Designing a nanobody against a bacterial GCN5-related N-acetyltransferase

A protein surface that mixes exposed backbone with greasy side chains poses a double problem: polar groups need hydrogen-bond partners once water is displaced, while their nonpolar neighbours need a close fit. The target here, a bacterial GCN5-related N-acetyltransferase, offers such a surface where its first strand runs beside a helix. All structures and outcomes below are computed predictions, and none comes from an experiment.

Target sequence: MGYVIRAALESDAQGINEVSQYLGYSALSLSESLLKLQALLNSSNDWVYVAQLNDHVVGWLHLFYAHRLASESFYEIGGLVVSEDVRGQGIGRALVQYALDAHKGKFRVRCNELRTDSHQFYEAIGFSSSKSQRVFQIRL

Starting nanobody: EVQLVESGGGLVQAGGSLRLSCAASGSISSIVNQGWYRQAPGKQRVVVASIYGSGITYYSNSVKGRFTISRDNAKNTVYLQMNSLKPEDTAVYYCWLFLRGAKAYWGQGTQVTVSS

Predicted structure:
Amino acid sequence: MGYVIRAALESDAQGINEVSQYLGYSALSLSESLLKLQALLNSSNDWVYVAQLNDHVVGWLHLFYAHRLASESFYEIGGLVVSEDVRGQGIGRALVQYALDAHKGKFRVRCNELRTDSHQFYEAIGFSSSKSQRVFQIRL
Amino acid sequence: EVQLVESGGGLVQAGGSLRLSCAASGSISSIVNQGWYRQAPGKQRVVVASIYGSGITYYSNSVKGRFTISRDNAKNTVYLQMNSLKPEDTAVYYCWLFLRGAKAYWGQGTQVTVSS
């Protein structure tokens, strides 16, 4: 195939940052992006997978493990980004499938209720919708 | 629990060939993928070739058509056949193995030096 899915290395920080601009966020500096990636790579509860096509990072997935005190623990897809230039080539599905193949357990992903394209995407891979939740937050 | 041992490196003239081997021992579970990275002096480690548990392969653009990855499941060994070698291929070559359970393993590396 023309792409590889693999675990991220620290040297992927620039490529990850460049692809992340497709989410509409302001670009981080390279040093900020590197610090964020290093934190995830040093965590025993976080994994970052990248898709590489023609020697360039074209997508990434962040997976984390949520320890739960009284209920079943689970893996959550915390982020999935694919470059617009390569969308429609199944790279997003390949990233998710790699994570499902690499880990054993319960998997969760949360989507904005208004994003029906994301709902269809995960259902096509084999996820089932379960519930909606209201998010409350506070900044201290 | 899993050990990886590379062999087959060495010194070769430009245009020559080498075959790298990576033998895996220990508890080998379901393979997600495995392959070869290389690191040239003063540079970052980069992927060269990969083979999935399914047998699907990947090659970086710099080695396509010259390098071939293959796997012998009976020996738990992955090979990298390197043909038409160039001085730019000079590096330490690391094999790697990624297993279900997110278990990643690296070999110690084998030096490949291509003289002009």

Numbering is sequential along each chain and follows no antibody scheme. In the starting model, binder N33 and Y52 hydrogen-bond to the backbone of target strand residue I5. Binder Y58 lies along target G2, Y3 and V4, while binder V32 and F98 meet the target helix at Y98 and A102. Each variant is made from, and compared with, the best design so far, called the incumbent. All swaps are in the binder.

Q: What does Y52F, in CDR2, do?

A: Computed binding goes down sharply, and the starting design stays. The tyrosine rests against target M1 and Y98 and bonds to the I5 backbone. Phenylalanine lacks only the hydroxyl, which suggests that this bond matters, though the variant yields no reliable pose to inspect.

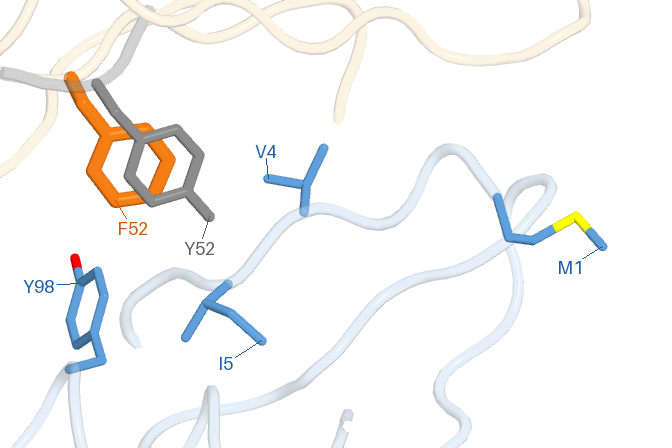
Y52F, with the old side chain gray, the new one orange, and target M1, V4, I5 and Y98 blue. Only one of the repeated predictions is pictured each time, with dashes for its possible hydrogen bonds; the text counts only contacts that most of the models share.

Q: How does V32F+S50L fare?

A: Computed binding goes down, so neither swap is kept. In CDR1, F32 adds target D101 to valine's contacts, and binder L50 reaches target R6 where serine only grazes V4. However, binder N33 loses its hold on target I5 and its packing on Y98. The added bulk may displace it, but either swap could be responsible.

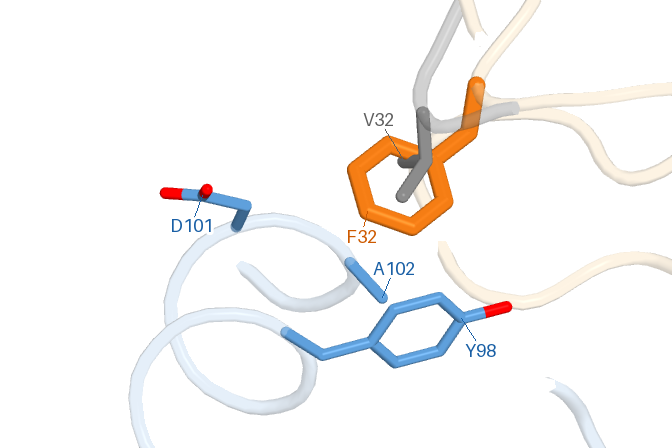
V32F beside target Y98, D101 and A102.

Q: What follows from R100Y, in CDR3?

A: Computed binding holds about level, and the incumbent remains. Arginine's hydrogen bond to the target D101 backbone gives way to light contact with D101 and A102, so that bond seems to contribute little.

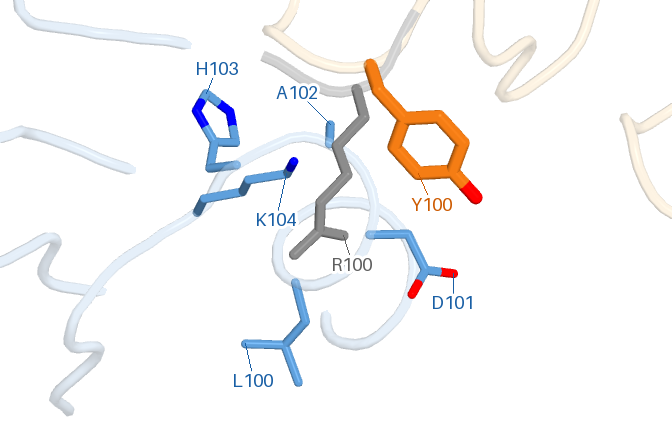
R100Y with target residues L100 through K104.

Q: What about A104E, also in CDR3?

A: Computed binding goes up, making this the incumbent. Alanine has no steady target contact, and glutamate only brushes target A7, so the benefit may be indirect. Binder V32 now touches target D101, and binder R100 gains the target H103 backbone and K104, although binder N33 loses its hydrogen bond to target Y98.

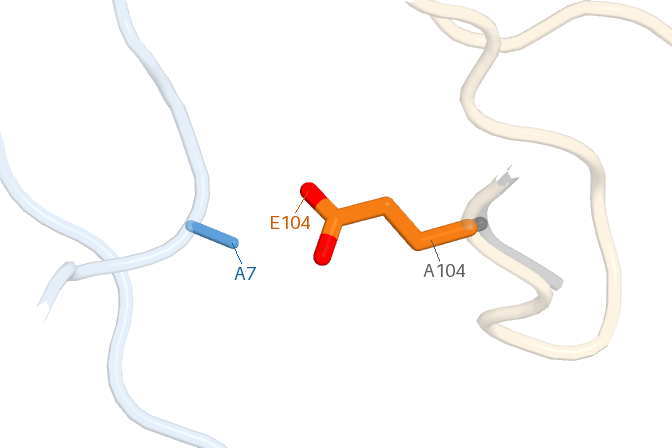
A104E near target A7.

Q: With A104E in place, what does Y58L do in CDR2?

A: It sends computed binding far down and is dropped. Tyrosine covers target G2, Y3 and V4, whereas leucine meets M1 and V4, and binder Y52, I56 and T57 all let go of target M1. A flat ring probably covers this extended stretch better than a branched chain.

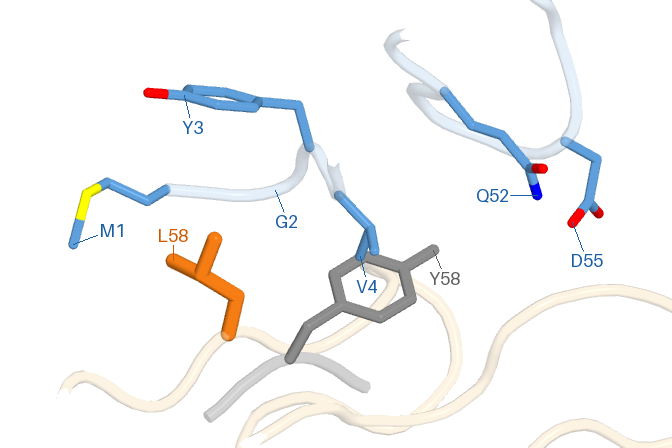
Y58L with target M1 through V4, Q52 and D55.

Q: What happens with Y58D+F98I?

A: Computed binding goes down steeply, and the incumbent stands. The pair removes one ring from the target's first residues and another, in CDR3, from target Y49, Y98 and A102. Lost packing is a plausible cause, but no dependable pose emerges and the two effects cannot be separated.

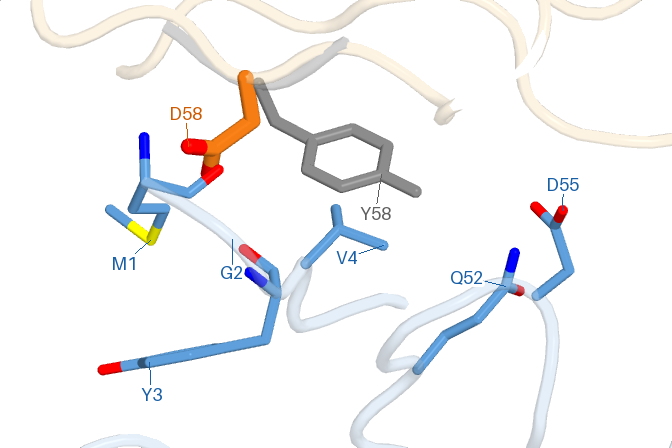
Y58D laid onto the earlier design's pose, with target M1 through V4, Q52 and D55.

Q: How does N33I, in CDR1, compare?

A: Computed binding goes down a long way, so asparagine stays. Its amide bonds to the target I5 backbone and sits against target Y98. The variant cannot be placed with confidence, but isoleucine has no polar side-chain group and would presumably leave that backbone unpartnered.

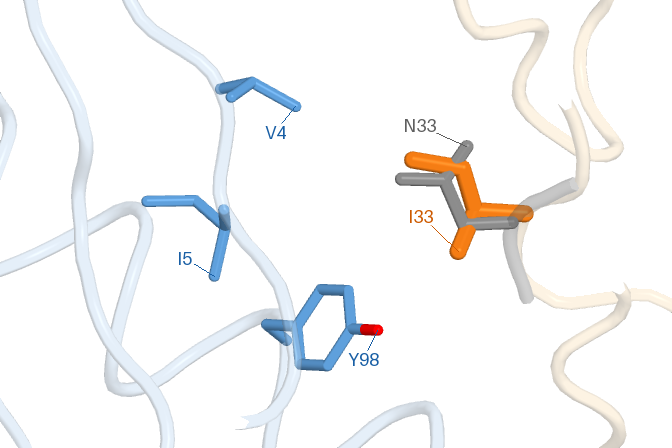
N33I beside target V4, I5 and Y98.

Q: What comes of Y58W+R100E?

A: Computed binding goes up, and both swaps join A104E in the incumbent. Tryptophan keeps the packing on target Y3 and V4 and hydrogen-bonds to the G2 backbone, as its ring NH allows. Glutamate gives up arginine's bonds to the target D101 and H103 backbone but stays against target K104, whose positive charge should suit it. Either swap could be offsetting the loss of binder Y37's contact with target R6 and binder T57's bond to target M1.

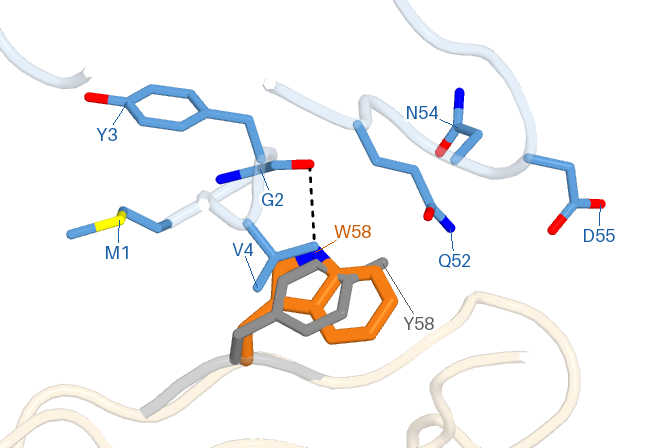
Y58W with target M1 through V4, Q52, N54 and D55.

Q: What does G101D do in CDR3?

A: Computed binding goes down heavily, and glycine is retained. It makes a backbone-to-backbone hydrogen bond with target A102, while the variant has no trustworthy pose. Aspartate may strain the loop or bring an unwelcome charge near target D101.

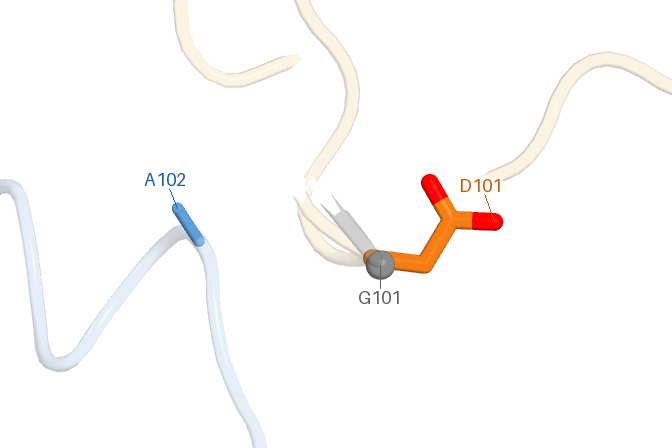
G101D laid onto the earlier design's pose, with target A102.

Q: How does N33Q fare?

A: Computed binding goes up, and the swap enters the incumbent. Glutamine preserves the bond to the target I5 backbone and the packing on target Y98, and adds a hydrogen bond to that tyrosine. Its extra methylene probably helps the amide serve both partners. Binder Y52 and I56 lose contact with target M1, which appears dispensable.

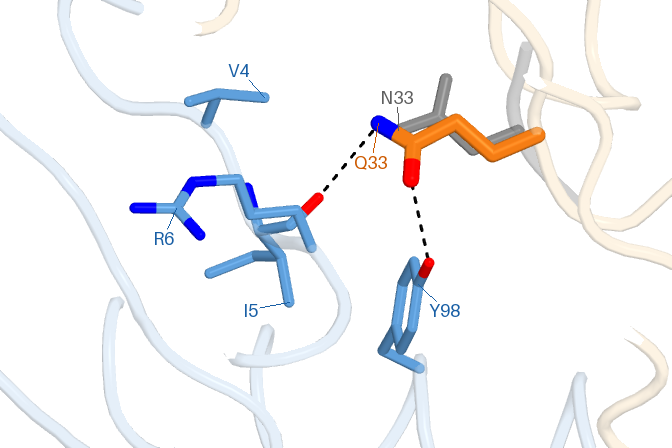
N33Q with target V4, I5, R6 and Y98.

Q: What is the effect of Y52S+G101R?

A: Computed binding goes down, and the pair is discarded. Serine keeps neither of tyrosine's contacts with target I5 and Y98, whereas arginine preserves the backbone bond to target A102. Binder V32 also leaves target D101, and binder W58 loses its bond to target G2. The contacts point toward Y52S, without isolating it.

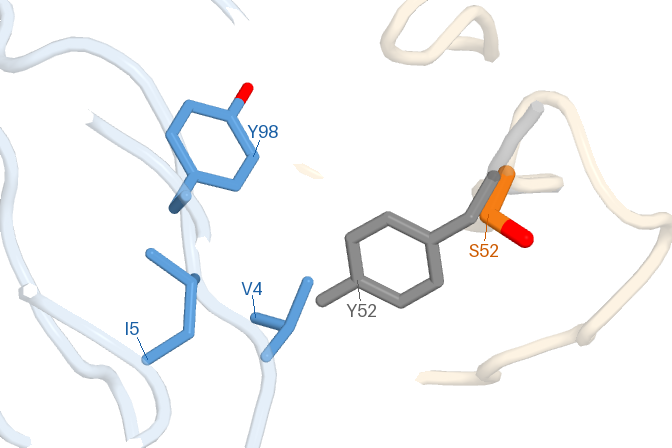
Y52S beside target V4, I5 and Y98.

Q: Where does Q33I+S50F lead?

A: Computed binding goes far down, leaving the incumbent in place. Binder F50 packs against target V4 and R6, which is more than serine manages. Binder I33 still touches target Y98 but forfeits both of glutamine's hydrogen bonds. Together with N33I, this suggests that position 33 needs its amide, though F50 may also do harm.

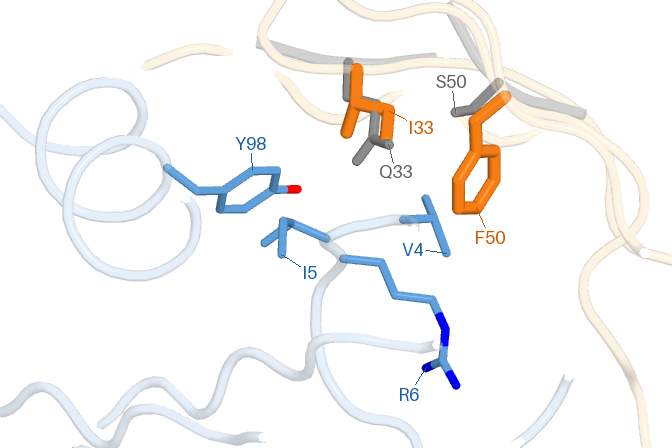
Q33I+S50F with target V4, I5, R6 and Y98.

Q: What about Y52F+W58Y?

A: Computed binding goes down sharply, and neither swap survives. They remove the groups that bond to the backbone at target I5 and G2, and no convincing pose results. Y52F alone is very costly in the starting design, so it may account for much of this drop.

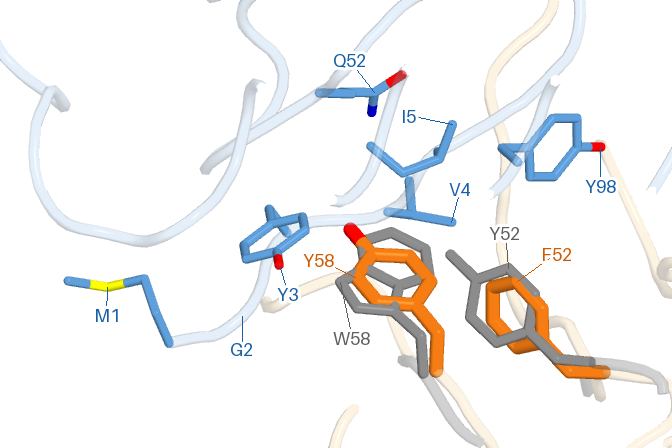
Y52F+W58Y with target M1 through I5, Q52 and Y98.

Q: What does Y52R do?

A: It drives computed binding far down, so tyrosine stays. Arginine still lies against target Y98 and forms a salt bridge with target D101, but the bond to target I5 disappears, as does binder W58's to target G2. A surface ion pair seems a poor substitute for these backbone bonds.

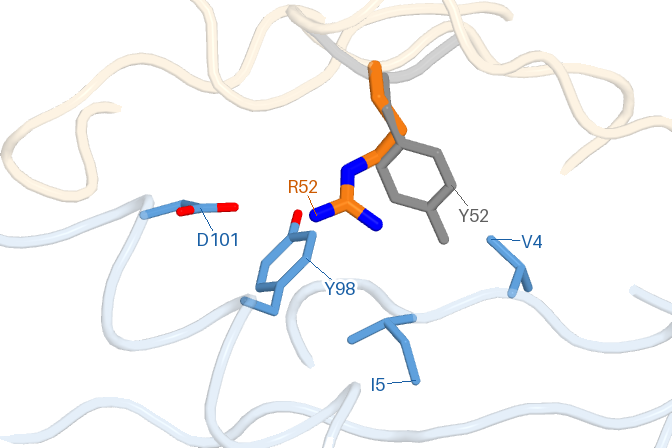
Y52R with target V4, I5, Y98 and D101.

Q: How does Y52L+W58N compare?

A: Computed binding goes down steeply, and the incumbent holds. Leucine loses the bond to target I5 and only skims Y98. Asparagine bonds to the backbone of target M1 and Y3 in place of G2, but packs only against V4. The new bonds apparently cannot cover the combined losses.

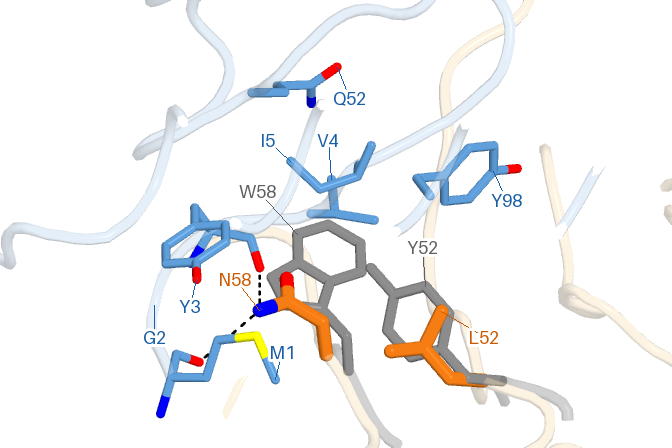
Y52L+W58N with target M1 through I5, Q52 and Y98.

Q: What happens with A102I, in CDR3?

A: Computed binding goes down, and alanine is kept. It nestles against target W47 and shares a backbone hydrogen bond with target A102, while isoleucine makes no lasting contact. The larger side chain probably does not fit and pushes this part of the loop away.

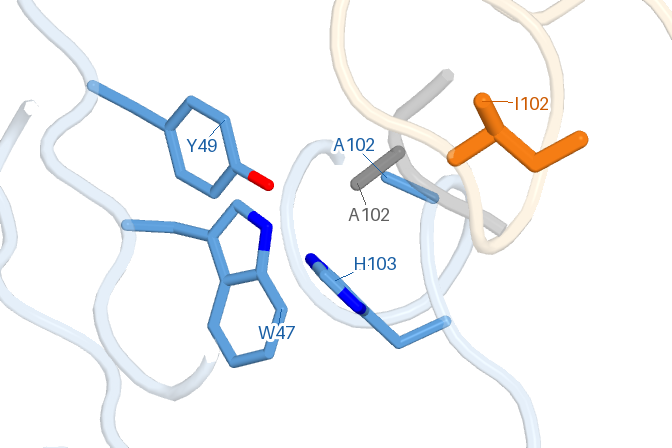
A102I with target W47, Y49, A102 and H103.

Q: What does F98I do on its own?

A: Computed binding goes down, so phenylalanine remains. Its ring spans target Y49, Y98 and A102, whereas isoleucine just grazes target Y98. Binder V32 and W58 each lose a contact, and binder E100 loses the salt bridge it makes with target K104 in the incumbent. The ring may help seat the wider interface.

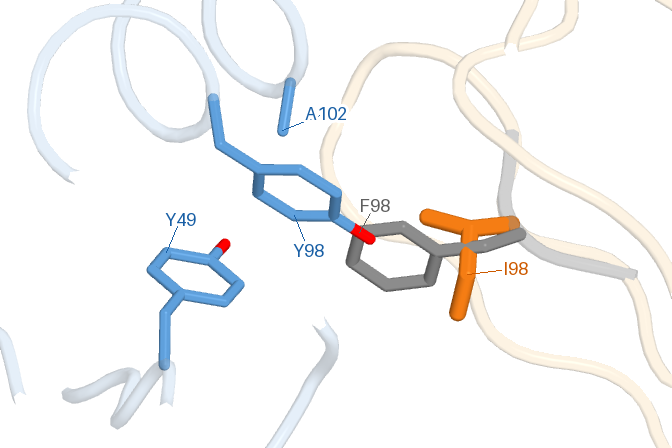
F98I beside target Y49, Y98 and A102.

Q: What is the effect of Y52A?

A: Computed binding goes down, and the swap is not adopted. Alanine loses the contacts with target I5 and Y98 and makes no steady new ones. Every replacement tried here lacks tyrosine's long reach to a hydroxyl, a likely common cause. The contacts do not explain why variants with alanine or serine suffer less than those with larger residues.

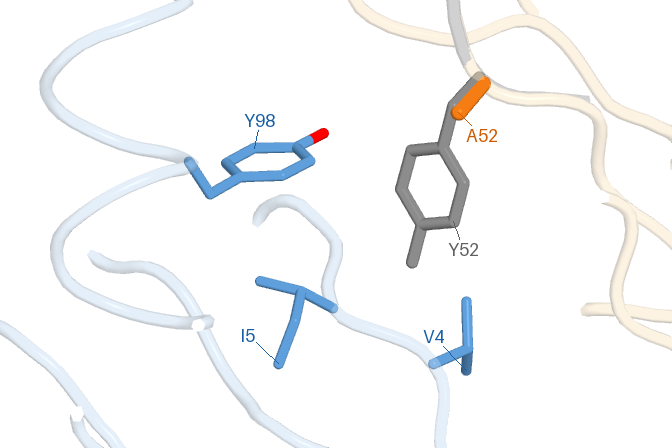
Y52A beside target V4, I5 and Y98.

The best design overall is N33Q+Y58W+R100E+A104E, with computed binding far above the start and a confidently predicted interface.

Final nanobody: EVQLVESGGGLVQAGGSLRLSCAASGSISSIVQQGWYRQAPGKQRVVVASIYGSGITWYSNSVKGRFTISRDNAKNTVYLQMNSLKPEDTAVYYCWLFLEGAKEYWGQGTQVTVSS

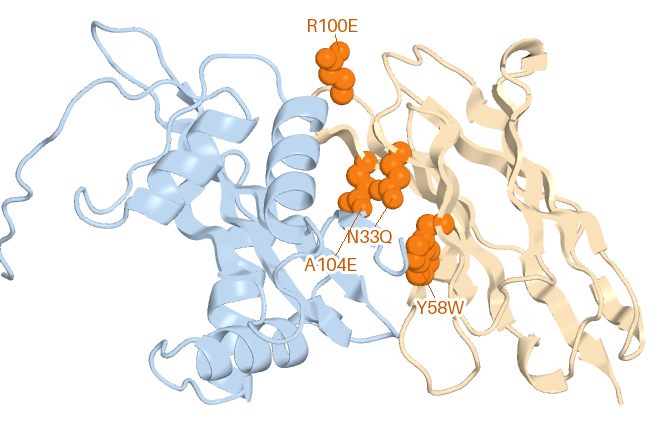
The final complex, with the target pale blue, the binder pale orange, and side chains that differ from the start as orange spheres.

The predictions favor a binder that hydrogen-bonds to the backbone in and just before the target's first strand while packing against the adjacent helix. That means an amide at binder position 33, preferably glutamine, and tyrosine at 52, both engaging target I5 and Y98. Aromatic rings suit binder position 58, over target Y3 and V4, and binder position 98, against target Y49, Y98 and A102.

In CDR3, the models prefer small residues, G101 and A102, where the binder's backbone meets the end of the target helix. They also favor glutamate at binder position 104, and E100 beside target K104, though E100 is tested only together with W58. They disfavor replacing binder Y52, putting isoleucine at 33, removing the rings at 58 or 98, and placing aspartate at 101 or bulk at 102. Variants that enlarge binder positions 32 and 50 also fare poorly, although only in paired swaps. Above all, avoid trading the hydrogen bonds to the target I5 backbone for extra packing or a salt bridge.